# Mutating a nanobody against an Arthrobacter Hpt domain

The site on this target, an Hpt domain-containing protein from Arthrobacter, posed a problem of mixed chemistry. Its helices displayed nonpolar side chains, including Phe, Ile and Met, alongside charged Arg and Asp. A binder had to cover the greasy surface without leaving polar groups stripped of both water and partners.

Target sequence: MTAVAAEVPLVLDSVLEKLSTDLGDHDGSMRRRFITNYVELWEHRYGRVSGAVLARDAEDAMDAILSLKISSSMVGAGRLGRMAEHFEGLVQGQLFDAAATLLDDLRACGMSTTAQLRNYHLAQ

Starting nanobody (VHH) sequence: QVQLQESGGGLVQPGGSLRLSCAASGSISIHNAMGWYRQTPGNQRELVATITSLGTILYADSLKGRFTISRENAENTVYLQMNSLKPEDTAIYYCKYISLFPTSGDSSYWGQGTQVTVSS

A model of the two together, with the target as the first chain:
């Protein structure tokens, strides 16, 4: 897992450019609001993933992981998206103990991702 | 409070095609995703494909190339075109709706499920 995460950028700028086009965004305000919503929801999403994994609740864990994976793909959060894919495989395999050992890595990746989005893409 | 109405399942021979549809109604959020999971007996539901209200698509790796998801936003309806069907595609296909930025946590809803059977 860590080798795959290290090879993928935290944020893919090309996806953020496409997001502006997809939103029909003329002045950048729609993209900023979308990214702000993503950043502000991170702690909730992390809490939901970690809670479901620790409870061994496969259904809720899969739902939380899918929500994270989809939203990450929309803002270009490539590394976080790849980690979500790894968690998906672990939960599908009922490997909750393995998933639990990686929760700190997931949180660190999400904190780095949201920090980059704040500092580089919202500060303008 | 989202309701999902699915249709399009049935029996088809190997190599055939089916098109599933799912229409969402009720309190539809601006940023949402819709798509399908499928389930065989004794197994968890697995992702097939999703598409967001902005057109972002995710496919399960094992199914890319044969299945195509599309969306008509005016009617909040998604379609799954399934081509080159194989017996292993036999499953119950469930529509799913996900509000991506809910005000009180994530909100998701499941459809009733549509049986797809691929058999000669």
């Amino acid at each position: 897992m860590t080798a795959v995460a290290a090879e993928v950028p935290l944020v893919l700028d090309s996806v953020l450019e496409k997001l502006s086009t997809d939103l029909g965004d003329h002045d950048g305000s729609m993209r900023r609001r979308f990214i702000t919503n993503y950043v502000e929801l991170w702690e909730h999403r992390y809490g939901r993933v970690s809670g479901a994994v620790l409870a061994r609740d496969a259904e809720d864990a899969m739902d939380a992981i899918l929500s994270l994976k989809i939203s990450s793909s929309m803002v270009g959060a490539g590394r976080l998206g790849r980690m979500a894919e790894h968690f998906e495989g672990l939960v599908q395999g009922q490997l909750f103990d393995a998933a639990a050992t990686l929760l700190d890595d997931l949180r660190a990746c999400g904190m780095s991702t949201t920090a980059q989005l704040r500092n580089y893409h919202l500060a303008q | 409070q989202v309701q999902l109405q699915e249709s399009g399942g049935g029996l088809v021979q190997p190599g055939g095609s089916l098109r599933l549809s799912c229409a969402a109604s009720g309190s539809i959020s601006i940023h949402n995703a819709m798509g399908w999971y499928r389930q065989t007996p004794g197994n968890q539901r697995e992702l097939v494909a999703t598409i967001t209200s902005l057109g972002t698509i995710l496919y399960a790796d094992s199914l890319k190339g044969r299945f195509t998801i599309s969306r008509e936003n005016a009617e909040n309806t998604v379609y799954l075109q399934m081509n080159s069907l194989k017996p292993e595609d036999t499953a119950i296909y469930y529509c799913k709706y996900i509000s991506l930025f809910p005000t009180s946590g994530d909100s998701s809803y499941w459809g009733q499920g549509t049986q797809v059977t691929v058999s000669s």

All structures and mutation effects came from computational assessment of the interface, with nothing measured experimentally. Numbering ran sequentially along each chain rather than by an antibody scheme. Every mutation was in the nanobody, and each variant was built from the baseline, the best design up to that point.

## Alanine 33 to leucine, leucine 54 to phenylalanine, isoleucine 98 to histidine, phenylalanine 101 to tyrosine

This variant, altered in all three CDR loops, underperformed the starting design by a wide margin in silico. Originally, Ala33 had rested on target Ile70, Leu54 on target Leu23 and Met74, Ile98 on target Leu66, and Phe101 on target Phe34, Asn37 and Tyr38. The mutations added bulk or polarity to these largely nonpolar contacts, but no reliable pose emerged to show which mattered.

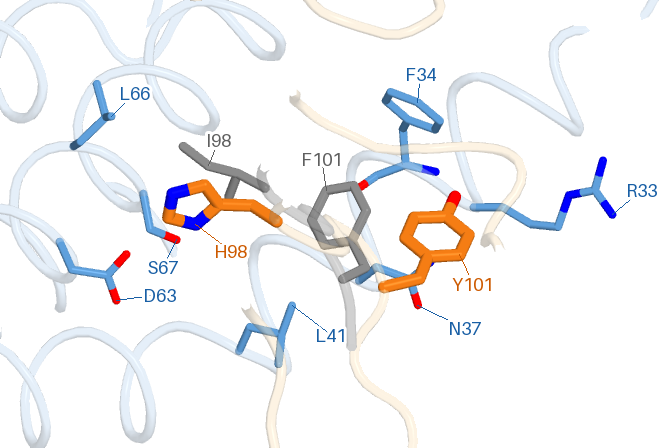
Phenylalanine 101 to tyrosine and isoleucine 98 to histidine near target Phe34, Asn37 and Leu66, with old side chains gray, new ones orange and target residues blue. The close-ups each come from a single predicted structure, whose polar contacts are dashed; the text goes by what most predictions agree on, which may be fewer bonds.

## Threonine 56 to isoleucine, phenylalanine 101 to isoleucine, proline 102 to leucine, aspartate 106 to phenylalanine

In silico, these mutations heavily underperformed the baseline. Thr56 in CDR2 had touched target Met74, while in CDR3, Pro102 had grazed target Leu41 and Asp106 had lacked a steady partner. Removing the Phe101 ring from its aromatic neighbours may have hurt, although the variant could not be placed with confidence.

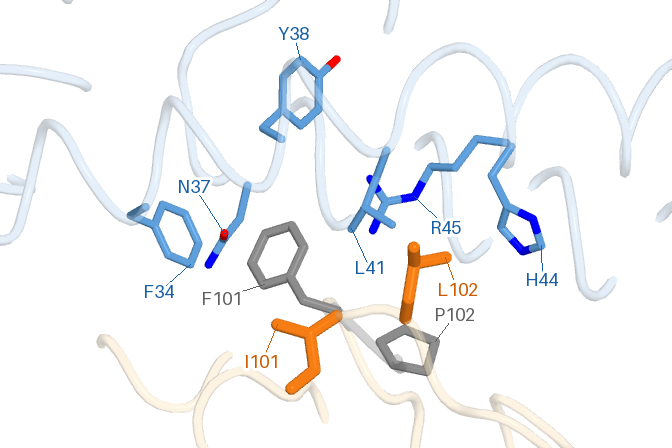
Phenylalanine 101 to isoleucine and proline 102 to leucine, with target Phe34, Tyr38 and Leu41.

## Histidine 31 to leucine

This single CDR1 mutation outperformed the starting design in silico and was carried forward. His31 had lain against target Phe34, and Leu31 kept that contact while also reaching target Met74. A wholly nonpolar side chain probably suited this pair better than a polar imidazole.

The interface also shifted elsewhere. Binder Phe101 gained a backbone hydrogen bond to target Asn37 and packing against target Ser71 and Met74, while Thr50, Leu54 and Thr56 in CDR2 gave up some packing.

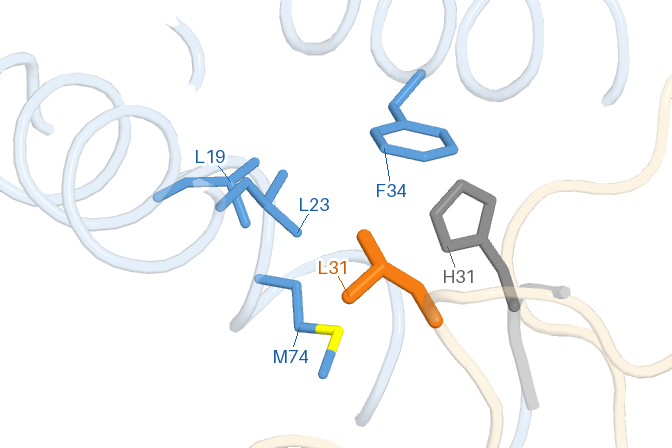
Histidine 31 to leucine among target Leu19, Leu23, Phe34 and Met74.

## Isoleucine 30 to phenylalanine, threonine 52 to asparagine, leucine 54 to methionine, leucine 58 to isoleucine

Against the Leu31 baseline, this combination greatly underperformed in silico. Binder Thr52 and Leu54 had both leaned on target Met74, whereas binder Ile30 and Leu58 had made only glancing contacts. Disturbed packing around that methionine was a possible cause, but there was no dependable structure in which to check it.

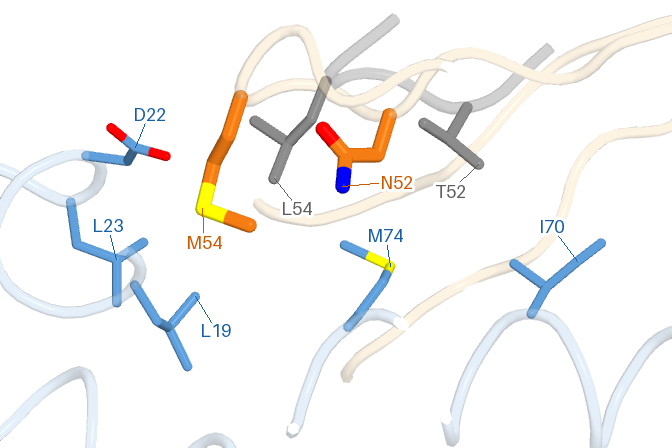
Leucine 54 to methionine and threonine 52 to asparagine, with target Leu23, Ile70 and Met74.

## Isoleucine 30 to methionine, threonine 50 to serine, threonine 103 to asparagine, aspartate 106 to leucine

The variant underperformed sharply in silico. In the Leu31 baseline, Asp106 had formed salt bridges with target Arg45 and Arg48 and a backbone hydrogen bond to target His44. Leu106 lay against target His44 and Arg45 but offered no countercharge, a plausible source of the loss.

The backbone hydrogen bonds of binder Leu100 and Phe101 also disappeared, as did a salt bridge from the nanobody's own Arg45 to target Glu59. Binder Met30 gained packing on target Met30, while binder Ser50 and Asn103 stayed marginal.

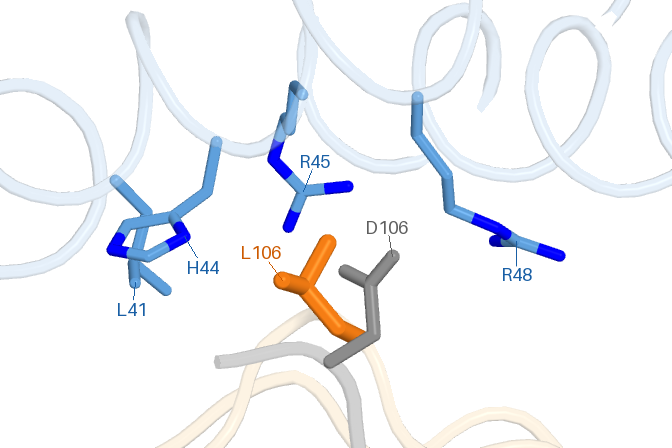
Aspartate 106 to leucine beside target His44, Arg45 and Arg48.

## Leucine 31 to phenylalanine, leucine 54 to phenylalanine, phenylalanine 101 to tyrosine, serine 107 to lysine

Together, these mutations underperformed the baseline by a large margin in silico. Binder Phe101 had nestled among target Phe34, Tyr38, Ser71, Met74 and Val75, but Tyr101 only brushed target Arg33 and Asn37. This suggested that the mostly nonpolar pocket accommodated a hydroxyl poorly, though the mutation was not tested alone. Binder Phe31 and Phe54 both lost contact with target Met74, and Lys107, like the serine before it, found no lasting partner.

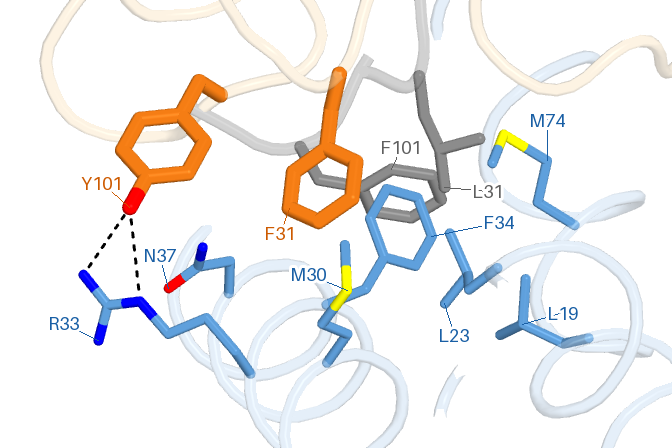
Phenylalanine 101 to tyrosine and leucine 31 to phenylalanine, with target Arg33, Phe34, Asn37 and Met74.

## Leucine 31 to histidine, threonine 50 to isoleucine, leucine 58 to threonine, threonine 103 to valine

This set underperformed in silico. Restored His31 touched target Phe34 but not Met74, and binder Phe101 lost its hydrogen bond to target Asn37 and its contact with target Ser71, consistent with undoing the earlier gain. Binder Ile50 settled onto target Ile70, while binder Thr58 and Val103 made no steady contacts.

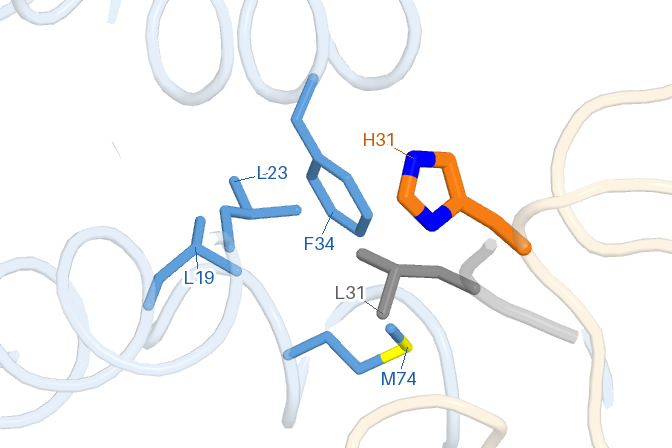
Leucine 31 to histidine near target Phe34 and Met74.

## Lysine 96 to histidine, phenylalanine 101 to arginine, proline 102 to tyrosine, glycine 105 to tyrosine

With these CDR3 mutations, the nanobody underperformed severely in silico. Lys96 had formed a salt bridge with target Asp63, which a shorter, mostly neutral histidine would struggle to keep. Arginine put a charge at the pocket-filling position, and the tyrosines added bulk near target Leu41. These remained chemical inferences, since the predicted pose was unreliable.

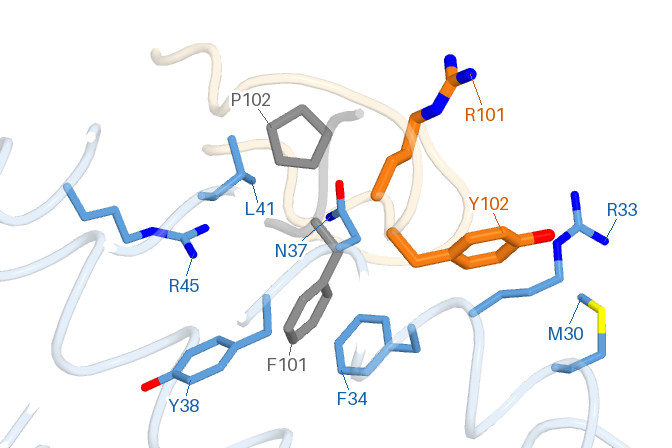
Phenylalanine 101 to arginine and proline 102 to tyrosine, with target Phe34, Tyr38 and Leu41.

## Threonine 50 to glycine, threonine 52 to serine, leucine 54 to phenylalanine, aspartate 106 to asparagine

The resulting variant far underperformed the baseline in silico. It changed binder Thr52 and Leu54, which had covered target Met74, and neutralized the charge that had paired with target Arg45 and Arg48. Either could have been costly, but the modelled complex was too uncertain to reveal new contacts.

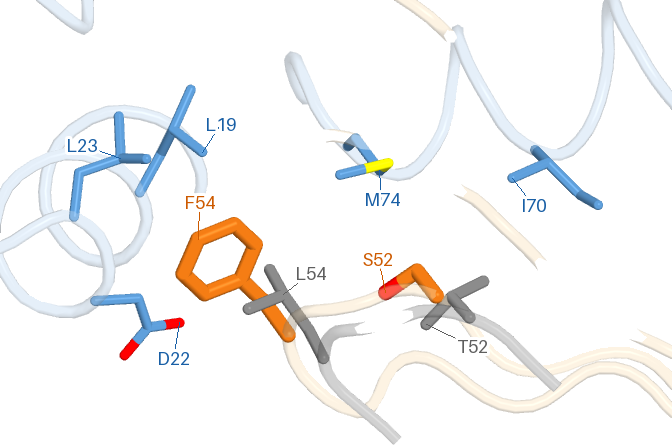
Leucine 54 to phenylalanine and threonine 52 to serine, with target Leu23, Ile70 and Met74.

## Threonine 50 to leucine, proline 102 to glycine, threonine 103 to proline, serine 104 to aspartate

This variant outperformed the baseline in silico, and all four mutations joined Leu31 in the new baseline. Pro102 had rested on target Leu41, whereas Gly102 made a backbone hydrogen bond to target Asn37, taking over that role from binder Phe101. Glycine's flexibility and free backbone NH, both absent in proline, may have helped the loop settle.

Binder Asp106 added a hydrogen bond to target Ser67 and packing against target Arg45. Leu50 only skimmed target Leu66 and Ile70, and binder Pro103 and Asp104 had no steady contacts. No single mutation could be given the credit.

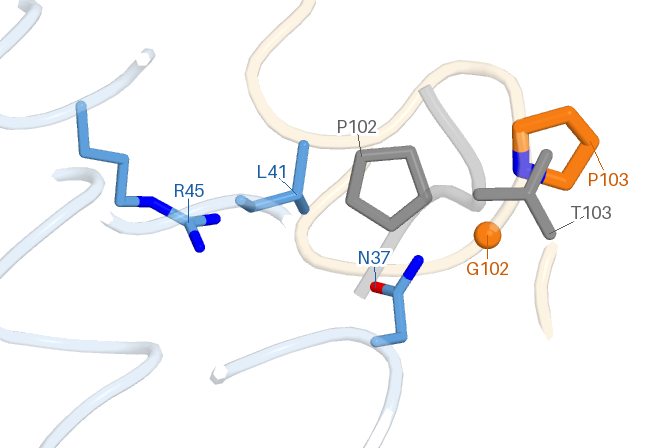
Proline 102 to glycine and threonine 103 to proline beside target Asn37, Leu41 and Arg45.

## Leucine 54 to tryptophan

Tryptophan at this CDR2 position greatly underperformed the new baseline in silico. It still touched target Met74, but binder Thr52 and Leu100 no longer did, and Leu100 lost its backbone hydrogen bond to target Arg45. The large indole seemed to keep its own contact at its neighbours' expense.

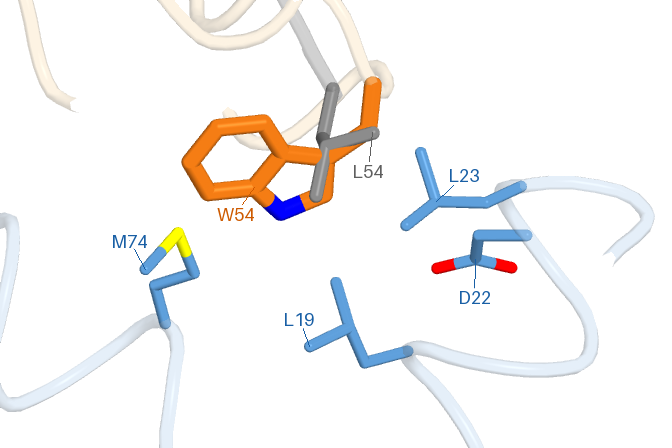
Leucine 54 to tryptophan, with target Leu19, Asp22, Leu23 and Met74.

## Glycine 105 to proline

In silico, this CDR3 mutation underperformed by a wide margin. Pro105 pressed against target Leu41, which glycine had only grazed. However, binder Leu100 lost its hydrogen bond to target Arg45, and binder Phe101 lost target Tyr38 and Ser71. Proline's restricted backbone probably distorted the loop.

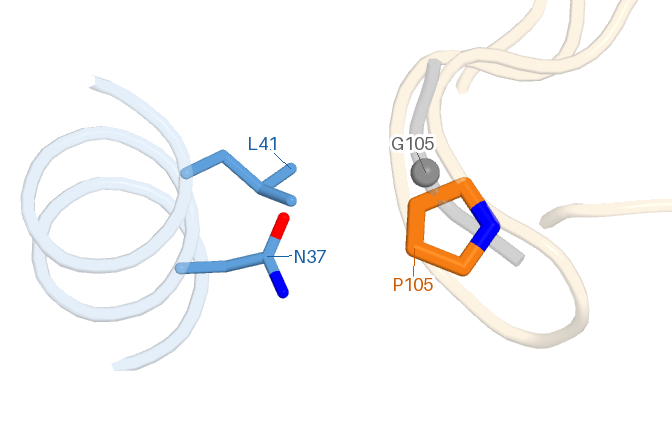
Glycine 105 to proline near target Asn37 and Leu41.

## Leucine 31 to arginine, leucine 50 to threonine, leucine 58 to isoleucine, glycine 102 to proline

These mutations heavily underperformed in silico and yielded no trustworthy pose. Leu31 had been sitting against target Leu19, Phe34 and Met74, a patch likely to disfavor a charge. Restoring Pro102 also replaced the residue that had hydrogen-bonded to target Asn37, so the effects could not be separated.

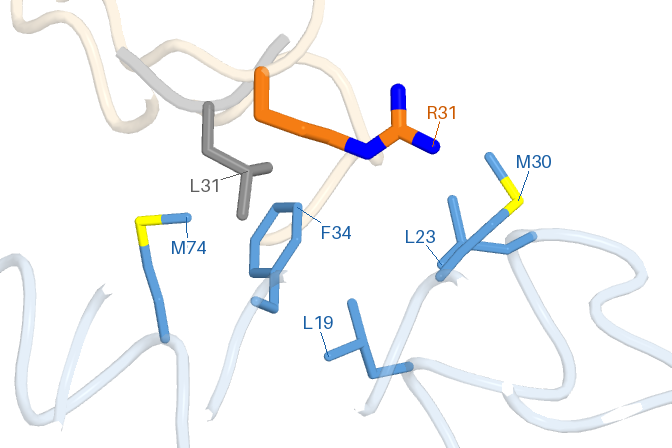
Leucine 31 to arginine among target Leu19, Phe34 and Met74.

## Leucine 31 to phenylalanine

On its own, this mutation far underperformed the baseline in silico. Phe31 kept target Phe34 and Met74 and exchanged target Leu19 for Leu23, but binder Phe101 lost target Met74 and Val75. Being nonpolar was evidently not enough, and the larger ring may have hindered the seating of CDR3.

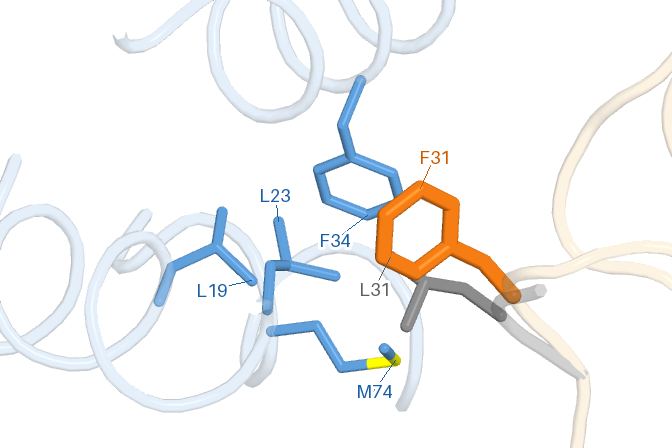
Leucine 31 to phenylalanine, with target Leu19, Leu23, Phe34 and Met74.

## Phenylalanine 101 to leucine

The leucine variant underperformed sharply in silico. Leu101 retained target Phe34 and Tyr38 but no longer reached target Asn37, Ser71, Met74 or Val75, and binder Ser108 lost its hydrogen bond to target Asp63. The smaller side chain apparently left the pocket underfilled.

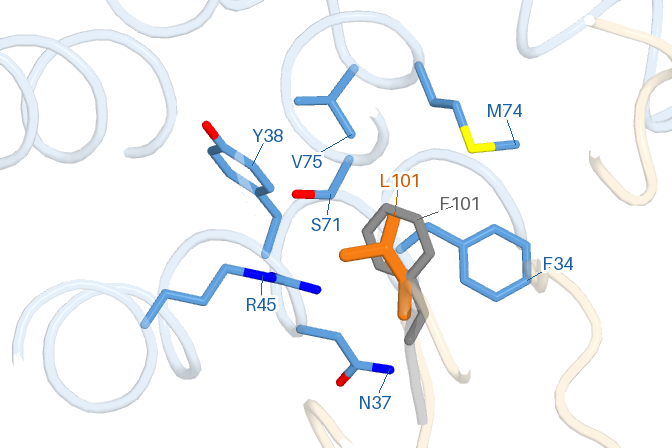
Phenylalanine 101 to leucine among target Phe34, Tyr38, Ser71, Met74 and Val75.

## The final design and what the target favored

The best design carried histidine 31 to leucine, threonine 50 to leucine, proline 102 to glycine, threonine 103 to proline and serine 104 to aspartate. It far outperformed the starting nanobody in silico, with a confidently predicted interface.

Final sequence: QVQLQESGGGLVQPGGSLRLSCAASGSISILNAMGWYRQTPGNQRELVALITSLGTILYADSLKGRFTISRENAENTVYLQMNSLKPEDTAIYYCKYISLFGPDGDSSYWGQGTQVTVSS

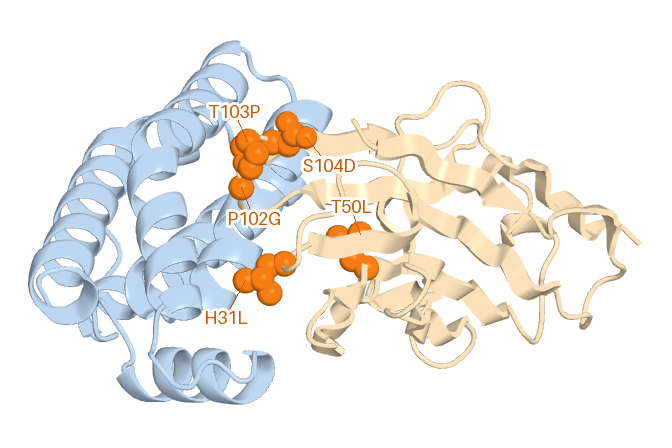
The final complex, with the target pale blue, the binder pale orange and side chains that differ from the start as orange spheres.

The predictions favored a closely fitted nonpolar core around target Phe34 and Met74. On the binder, that meant phenylalanine at 101 and a medium-sized aliphatic leucine at 31, supported by Ile30, Thr52, Leu54, Leu58 and Leu100. Around the core they favored complementary polar groups: binder Asp106 against target Arg45 and Arg48, binder Lys96 and Ser108 against target Asp63, and backbone hydrogen bonds from binder Leu100 and Gly102 to target Arg45 and Asn37, respectively.

Single mutations argued against rings at binder position 31, tryptophan at 54, a smaller side chain at 101 and proline at 105. Combined mutations suggested, less firmly, avoiding charge or added polarity at 31 and 101, and loss of the negative charge at 106.